A phenylalanine on one of the target's helices offered a binder a broad aromatic face, with aliphatic side chains close by and basic residues around the rim. The target was a three-helix bundle dimerization domain-containing protein from Amycolatopsis, possibly just one domain of it, and the binder was a nanobody. All structures and outcomes here were predicted by a model, and none was measured.

Target sequence: MTDAHTIGDISSGQLEGRLAALTDRLARSYPAVPPDTVIRLVLNESGRFTYARVRSFVHILVERAARKQLDQRLTRS

Starting nanobody, numbered sequentially rather than by an antibody scheme: QVQLVESGGGLVQPGGRLRLSCAASGFIFEDAIMQWYRQSPGTERELVAAIVVEYGETDYGDSVKGRFTISRDNAKTTVYLEMNSLKPEDTATYYCSAEDVDGQYWGRGTQVTVSS

Structure prediction before any mutation:
């Protein structure tokens, strides 16, 4: 049931599609990171925003969190 | 320290308009999704509008679509809520909120009262 205090309702399929597209973009942007690691990071970060109230923007927060983690991984040598 | 300071609330007649402002500091403004919430006594806080500061993309609650407009000014790190065609049911304390990857932060609120 949609919570009355959320906005930007999207279907679960739309969110899944946005997260899949995000994973593909990140894998291409960070070729030195194994694809399985990128997948796990996106899934992990998406779990942090399960309860975000602006549903249409969840993928933006997930992308920023994942990029922060990936950037930190690459600056460690 | 994150600070969100709302202003622009007040008493207005039905059909009137107000513009709320939220001055933000203590975080990277462009990294935030800025949001306006409202709450009347005895009710849950209602999300009314949101803007992705970096891209300018917006979304609105059904009860305010077409009447309210959220916008931002990056130079002033300020978010606005322009409220038109105000109704008595819009009476509430309006709260500015900032959400980024680290969490969600809140202002103290500004009162909007729509009454004859």
């Amino acid at each position: 049931m949609t919570d009355a205090h959320t906005i930007g309702d999207i279907s679960s399929g739309q969110l899944e599609g946005r997260l899949a597209a995000l994973t593909d973009r990140l894998a291409r942007s960070y070729p030195a990171v194994p694809p399985d690691t990128v997948i796990r990071l996106v899934l992990n970060e998406s779990g942090r925003f399960t309860y975000a109230r602006v549903r249409s923007f969840v993928h933006i927060l997930v992308e920023r969190a994942a990029r922060k983690q990936l950037d930190q991984r690459l600056t460690r040598s | 320290q994150v600070q969100l300071v709302e202003s622009g609330g007040g008493l207005v007649q039905p059909g009137g308009r107000l513009r709320l402002s939220c001055a933000a500091s203590g975080f990277i403004f462009e990294d935030a999704i800025m949001q306006w919430y409202r709450q009347s006594p005895g009710t849950e806080r209602e999300l009314v509008a949101a803007i992705v500061v970096e891209y300018g993309e917006t979304d609105y609650g059904d009860s305010v679509k077409g009447r309210f407009t959220i916008s931002r000014d990056n130079a002033k790190t300020t978010v606005y809520l322009e409220m038109n065609s105000l109704k008595p049911e819009d009476t509430a304390t309006y709260y500015c909120s900032a959400e980024d990857v680290d969490g969600q932060y809140w202002g103290r609120g500004t009162q909007v009262t729509v009454s004859s």

That phenylalanine, F57, formed a hydrophobic patch with the target's V54, I60 and L61, against which the nanobody laid I33, A50 and V52. Binder E54 and D102 formed salt bridges with target R64 and K68, respectively. Each variant was compared with the parent sequence, the best design up to that point.

## Variant 1: D59L and D100L

Together, D59L and D100L ranked lower than the parent sequence, and the complex could not be placed reliably. In CDR2, D59 had hydrogen-bonded to target S56 and rested on target F57, while CDR3's D100 only grazed target L61. Leucine cannot make that hydrogen bond, a plausible cost, though either mutation could have been responsible.

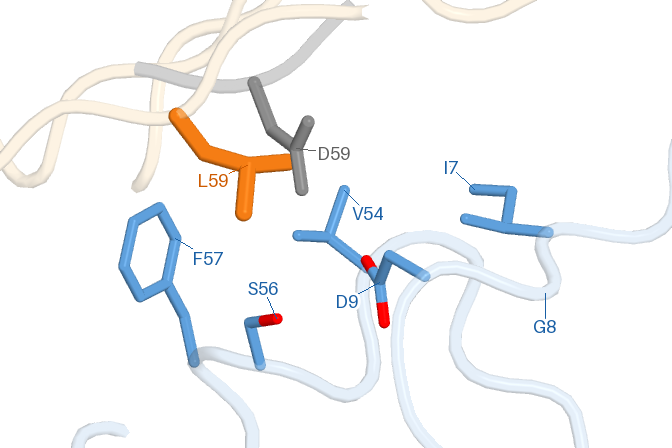
D59L near target S56 and F57, with the old side chain gray, the new one orange and target residues blue. The close-ups each come from a single predicted structure, whose polar contacts are dashed; the discussion ignores those that don't recur across predictions.

## Variant 2: D102E

D102E alone ranked far lower. The CDR3 aspartate had paired with target K68, and although glutamate kept the charge, no dependable pose emerged. The extra methylene may have disturbed the loop, but the contacts did not explain so large a drop.

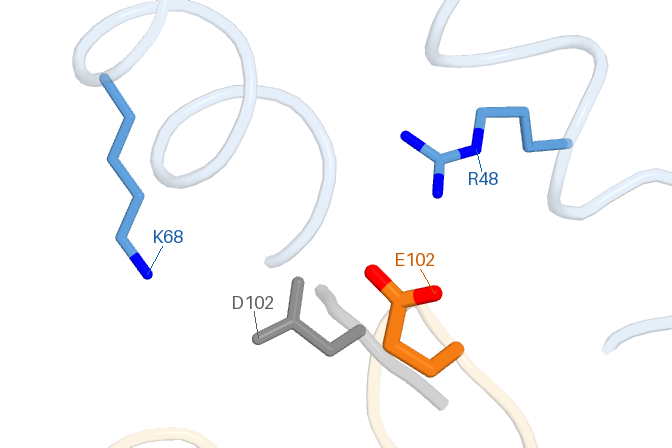
D102E with target R48 and K68.

## Variant 3: D59V and D102L

The variant carrying D59V and D102L ranked far lower, with its docking left uncertain. Both mutations traded a carboxylate for a hydrocarbon, removing the groups that had engaged target S56 and K68. Those polar partners probably offered little in return.

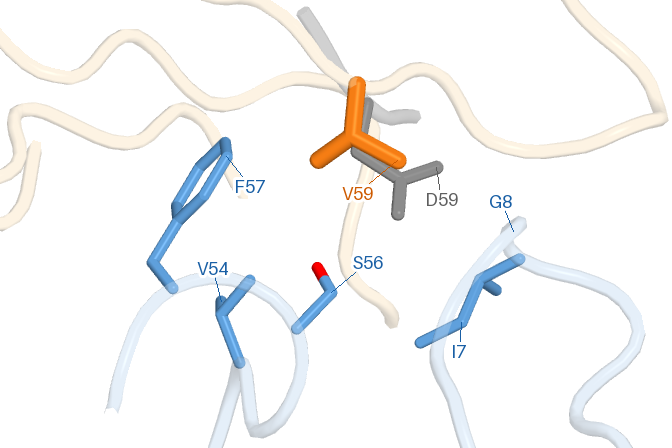
D59V beside target V54, S56 and F57.

## Variant 4: E30Q and E54Y

E30Q with E54Y also ranked far lower and gave no trustworthy pose. E30 in CDR1 had only brushed target R64, whereas E54 in CDR2 had formed a salt bridge with it. Stripping both charges from beside an arginine was a likely liability.

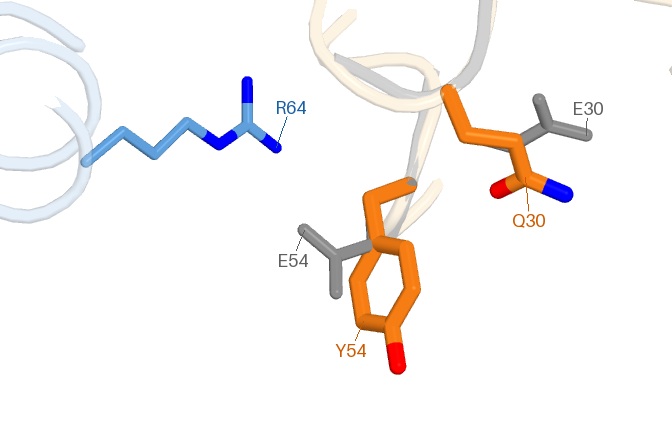
E54Y and E30Q by target R64, overlaid on the parent's pose.

## Variant 5: E30D and D102W

Pairing E30D with D102W put the design far lower, again without a credible complex. The first mutation shortened an acid at the edge of the interface, and the second put a bulky indole where aspartate had met target K68. Tryptophan looked the more disruptive, although the pair could not be separated.

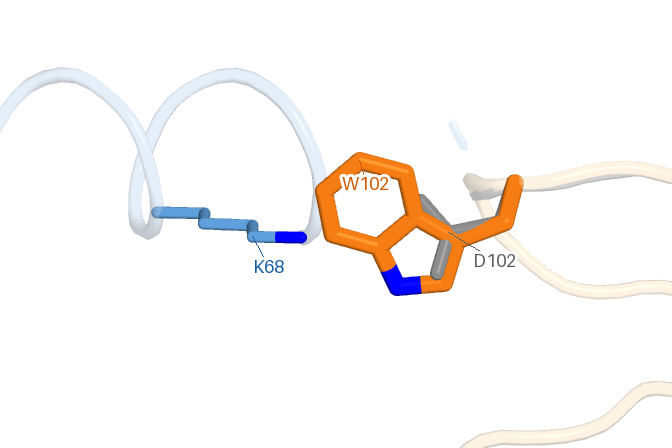
D102W by target K68, overlaid on the parent's pose.

## Variant 6: D59N and V101Y

D59N and V101Y ranked far lower, leaving the binder's position unresolved. In CDR3, V101 had lain against target R64 and A65 while its backbone hydrogen-bonded to target R48. Tyrosine may have been too large there, and asparagine removed the charge facing target S56.

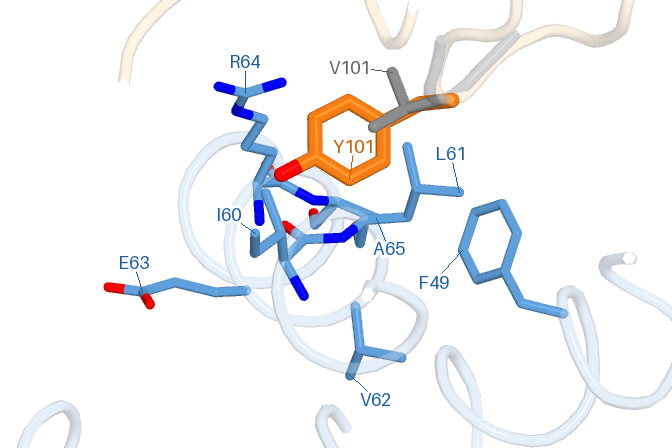
V101Y among target F49, L61, R64 and A65, overlaid on the parent's pose.

## Variant 7: D59E and V101L

With D59E and V101L, the design ranked far lower, and no pose was convincing. Both were conservative mutations: the acid facing target S56 grew longer, and the side chain against target R64 and A65 grew and lost its β-branch. The contacts could not say which mattered.

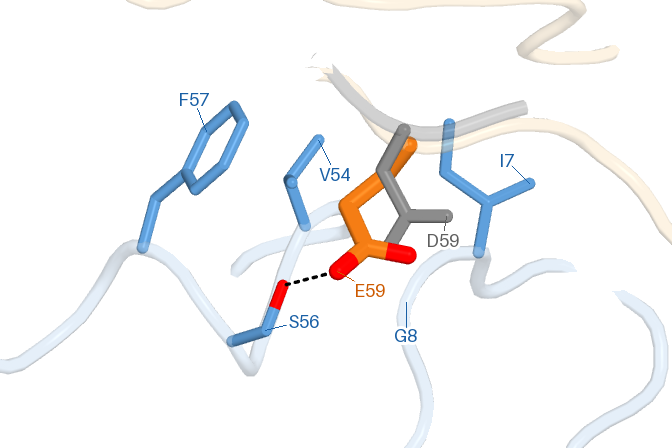
D59E near target I7, G8, S56 and F57.

## Variant 8: E57K and E99F

The combination of E57K and E99F ranked lower. Lysine in CDR2 leaned on target F57 as the glutamate had. In CDR3, F99 kept the old contact with target L61 and reached target F49, A52 and V54, while binder E46 gained target H5. However, binder Y37 left target R53, and the bridge from binder D102 to target K68 broke. The ring may have gained its packing by unseating other parts of the binder.

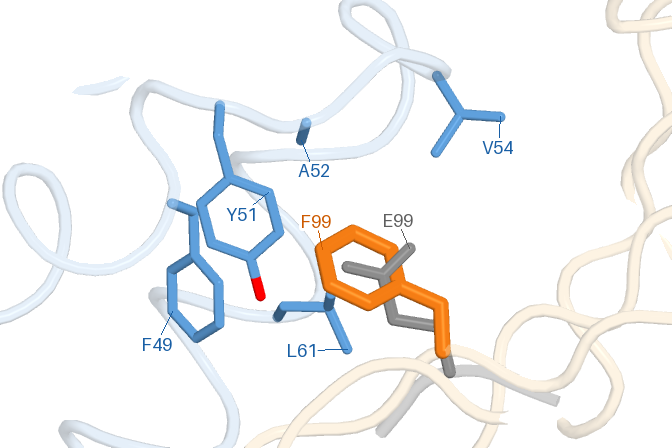
E99F among target F49, A52, V54 and L61.

## Variant 9: E30S and V52A

E30S and V52A ranked far higher, and this variant became the parent sequence. Where E30 had scarcely reached target R64, S30 hydrogen-bonded to it through the backbone. In CDR2, A52 kept the valine's contact with target F57 but gave up target I60. Binder V101 gained target F49, while binder L47 lost target V54 and binder D59 lost target F57. Smaller side chains perhaps let the loops settle more comfortably, though neither mutation could be credited alone.

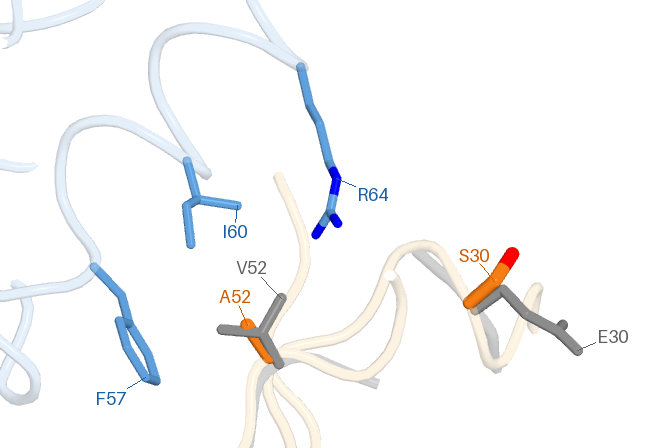
V52A and E30S with target F57, I60 and R64.

## Variant 10: Q35V and A52I

Q35V with A52I ranked far lower than the new parent. The pose shifted, with I52 covering target F57, I60 and L61, and the shorter V35 in CDR1 nearly losing the glutamine's contact with target V54. Binder Y55, E57 and D59 picked up packing, but binder S30 and E54 lost their bonds to target R64, and binder L47 left target R53. Isoleucine may have acted as a wedge, pushing the polar partners apart.

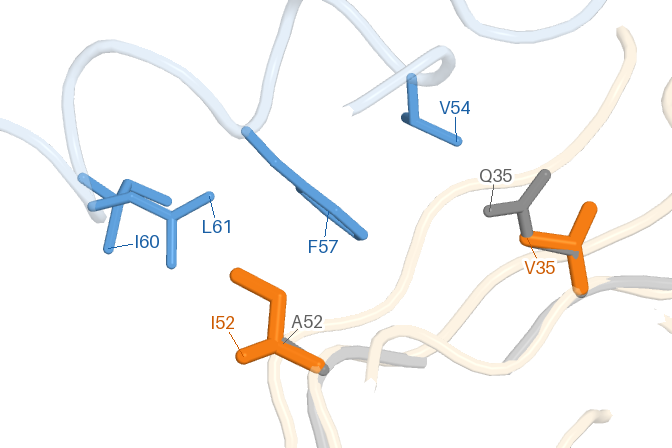
A52I and Q35V with target V54, F57, I60 and L61, the old binder overlaid on the new pose.

## Variant 11: D31E and I33L

The CDR1 pair D31E and I33L ranked lower. D31 had barely met target R64 in this parent, whereas E31 lay against it and made a backbone hydrogen bond, but binder S30 lost its own. L33 touched target F57 and L61 just as isoleucine had. One hydrogen bond had replaced another, so the contacts gave no clear reason for the decline.

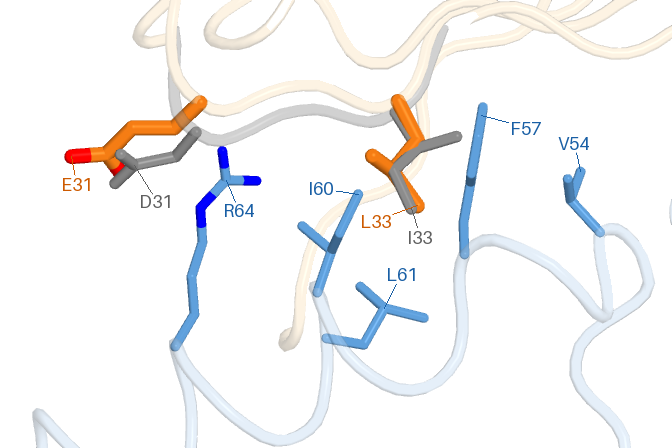
I33L and D31E with target F57, L61 and R64.

## Variant 12: I51D

By itself, I51D ranked far lower and yielded no reliable complex. I51 had hardly touched target F57, but this residue at the base of CDR2 usually points into a nanobody's core. Burying a charge there probably unsettled the loop.

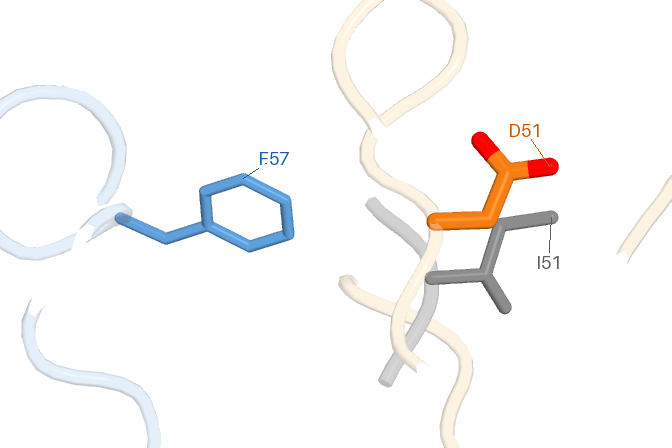
I51D near target F57.

## Variant 13: E57S

The single mutation E57S ranked higher and was carried forward. Serine kept the glutamate's contact with target F57, and binder Y55 now lay against target I60. The glutamate had formed no salt bridge with the target, so removing a long, charged side chain from beside the aromatic ring plausibly cost little and let CDR2 sit closer.

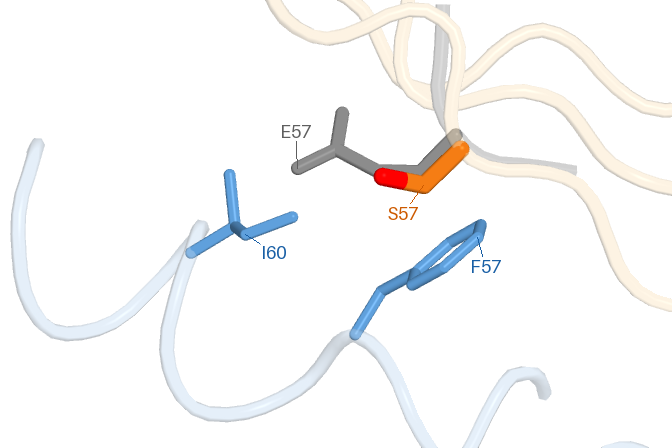
E57S with target F57 and I60.

## Variant 14: A52M and E54T

Introducing A52M and E54T sent the design far lower. Methionine reached target I60 as well as F57, and binder D59 gained target I7 and G8, but T54 made no lasting contact where glutamate had bridged to target R64. As in variant 10, more bulk at binder position 52 came with loss of that bridge, and the added packing apparently did not compensate.

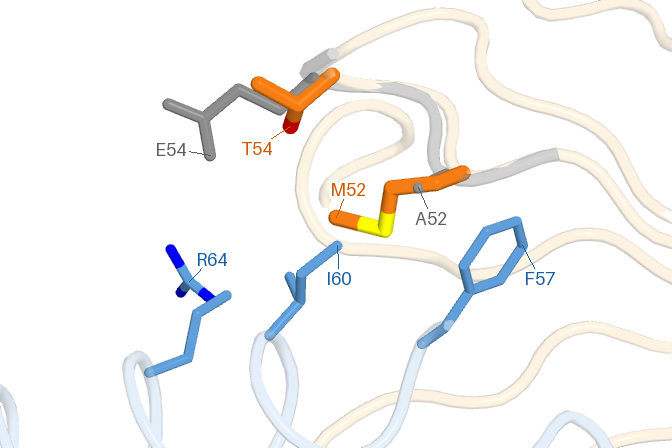
A52M and E54T with target F57, I60 and R64.

## Variant 15: D59E and V101I

D59E with V101I ranked higher, giving a new parent sequence. E59 kept the hydrogen bond to target S56 and also lay along target I7, G8, V54 and F57. I101 retained the valine's contacts with target R48, F49, R64 and A65 and added target L61. Binder D102 lost its bridge to target K68, which was evidently dispensable here. D59E had also appeared in variant 7, so the different outcome could reflect β-branched isoleucine in place of leucine, the intervening mutations, or both.

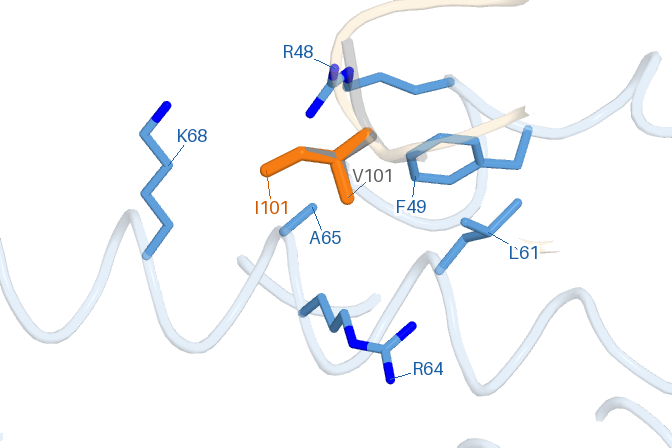
V101I among target R48, F49, L61, R64 and A65.

## Variant 16: E59L and D102S

E59L and D102S together ranked far lower, and the pose became uncertain. Leucine could not reproduce the glutamate's hydrogen bond to target S56. D102 had only skimmed target K68 by then, but it may have helped shape CDR3, so neither mutation could be excused.

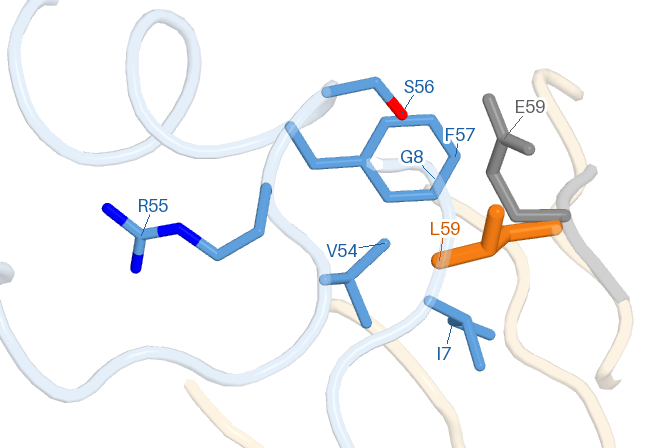
E59L near target I7, G8, S56 and F57, overlaid on the parent's pose.

## Variant 17: E59D and E99L

A variant with E59D and E99L ranked lower. The shorter D59 still reached target S56, I7 and F57 but lost target G8 and V54. L99 added target Y51 to the existing L61 contact. Binder I33 and L47 gained target V54, and the backbone of binder R45 bonded to target R53. As in variant 8, a hydrophobic residue at binder position 99 added contacts without a better result, though the shortened acid may have been the cause.

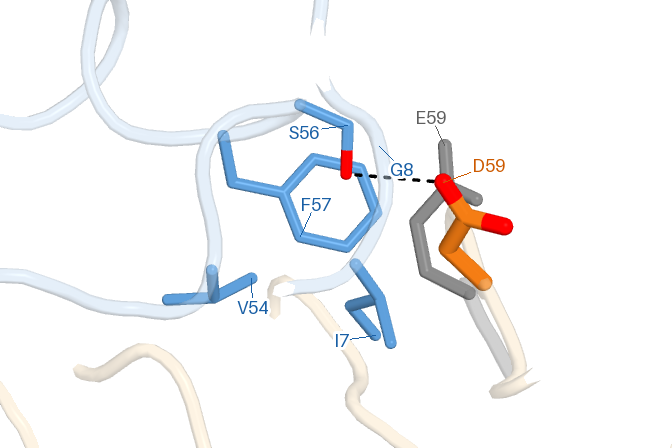
E59D with target I7, G8, V54, S56 and F57.

## Variant 18: A32K and D100M

A32K combined with D100M ranked far lower. A32 in CDR1 had grazed target R64, and D100 had grazed target F49 and L61, but neither replacement held a steady contact. Binder D31 lost a salt bridge to target R64, while binder Q35 and Y37 left target V54 and R53, respectively. A lysine near the arginine may have been repelled, or the larger side chains may have reshaped their loops.

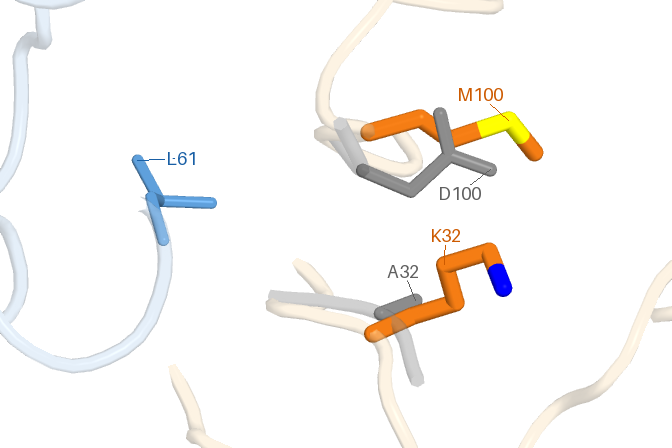
D100M and A32K with target L61.

## Variant 19: I33F and D100I

The design bearing I33F and D100I ranked far lower and had no well-defined pose. I33 had sat against target F57 and L61, where a phenyl ring may not have fitted. D100 had made only marginal contact, yet every variant replacing it with a hydrophobic residue fell, always alongside another mutation, hinting at a structural role.

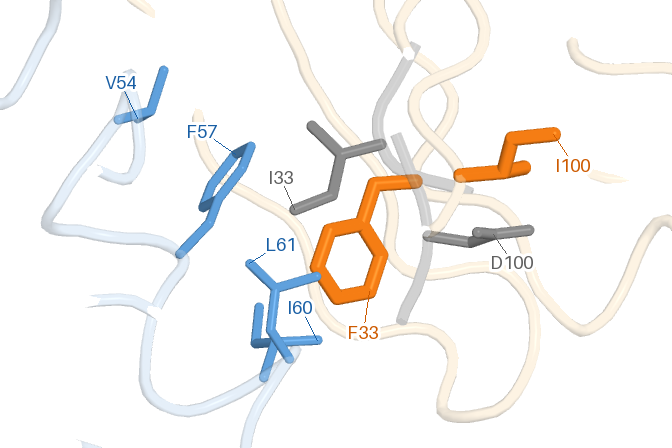
I33F and D100I with target V54, F57, I60 and L61.

## The resulting design

The best design was variant 15, carrying E30S, V52A, E57S, D59E and V101I. It ranked far higher than the starting nanobody, and its interface was predicted with confidence.

Final sequence: QVQLVESGGGLVQPGGRLRLSCAASGFIFSDAIMQWYRQSPGTERELVAAIAVEYGSTEYGDSVKGRFTISRDNAKTTVYLEMNSLKPEDTATYYCSAEDIDGQYWGRGTQVTVSS

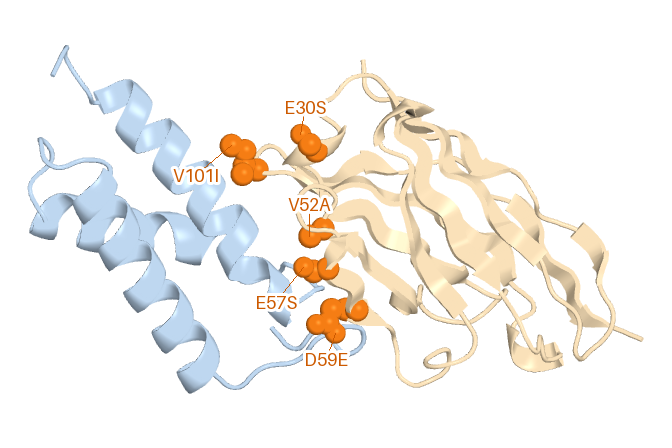
The final complex, with the target pale blue, the binder pale orange and side chains that differ from the start as orange spheres.

## What the target favored

Over target F57, the predictions favored a close fit from modest side chains: isoleucine at binder position 33, alanine at 52 and serine at 57. Binder I101 supplied a β-branched hydrophobe against target F49, L61 and A65, with its backbone bonded to target R48. Binder Q35 and A50 covered target V54, and framework Y37 and L47 rested on target R53.

At the rim they favored polar partners. Target R64 was held by the acids of binder D31 and E54 and the backbone of binder S30. Binder position 59 was best served by a glutamate, which bonded to target S56 while reaching target I7 and G8.

The predictions disfavored bulk at binder position 52, aromatics at 33 or 101, hydrophobic replacements at 59, 99 or 100, and loss of the acid at 54, although all of these lessons came from paired mutations. They also favored keeping binder I51 and D102, despite their slight contact with the target. Extra packing often accompanied a lower rank, and the higher-ranking designs combined a snug hydrophobic center with intact bonds to target R64 and S56.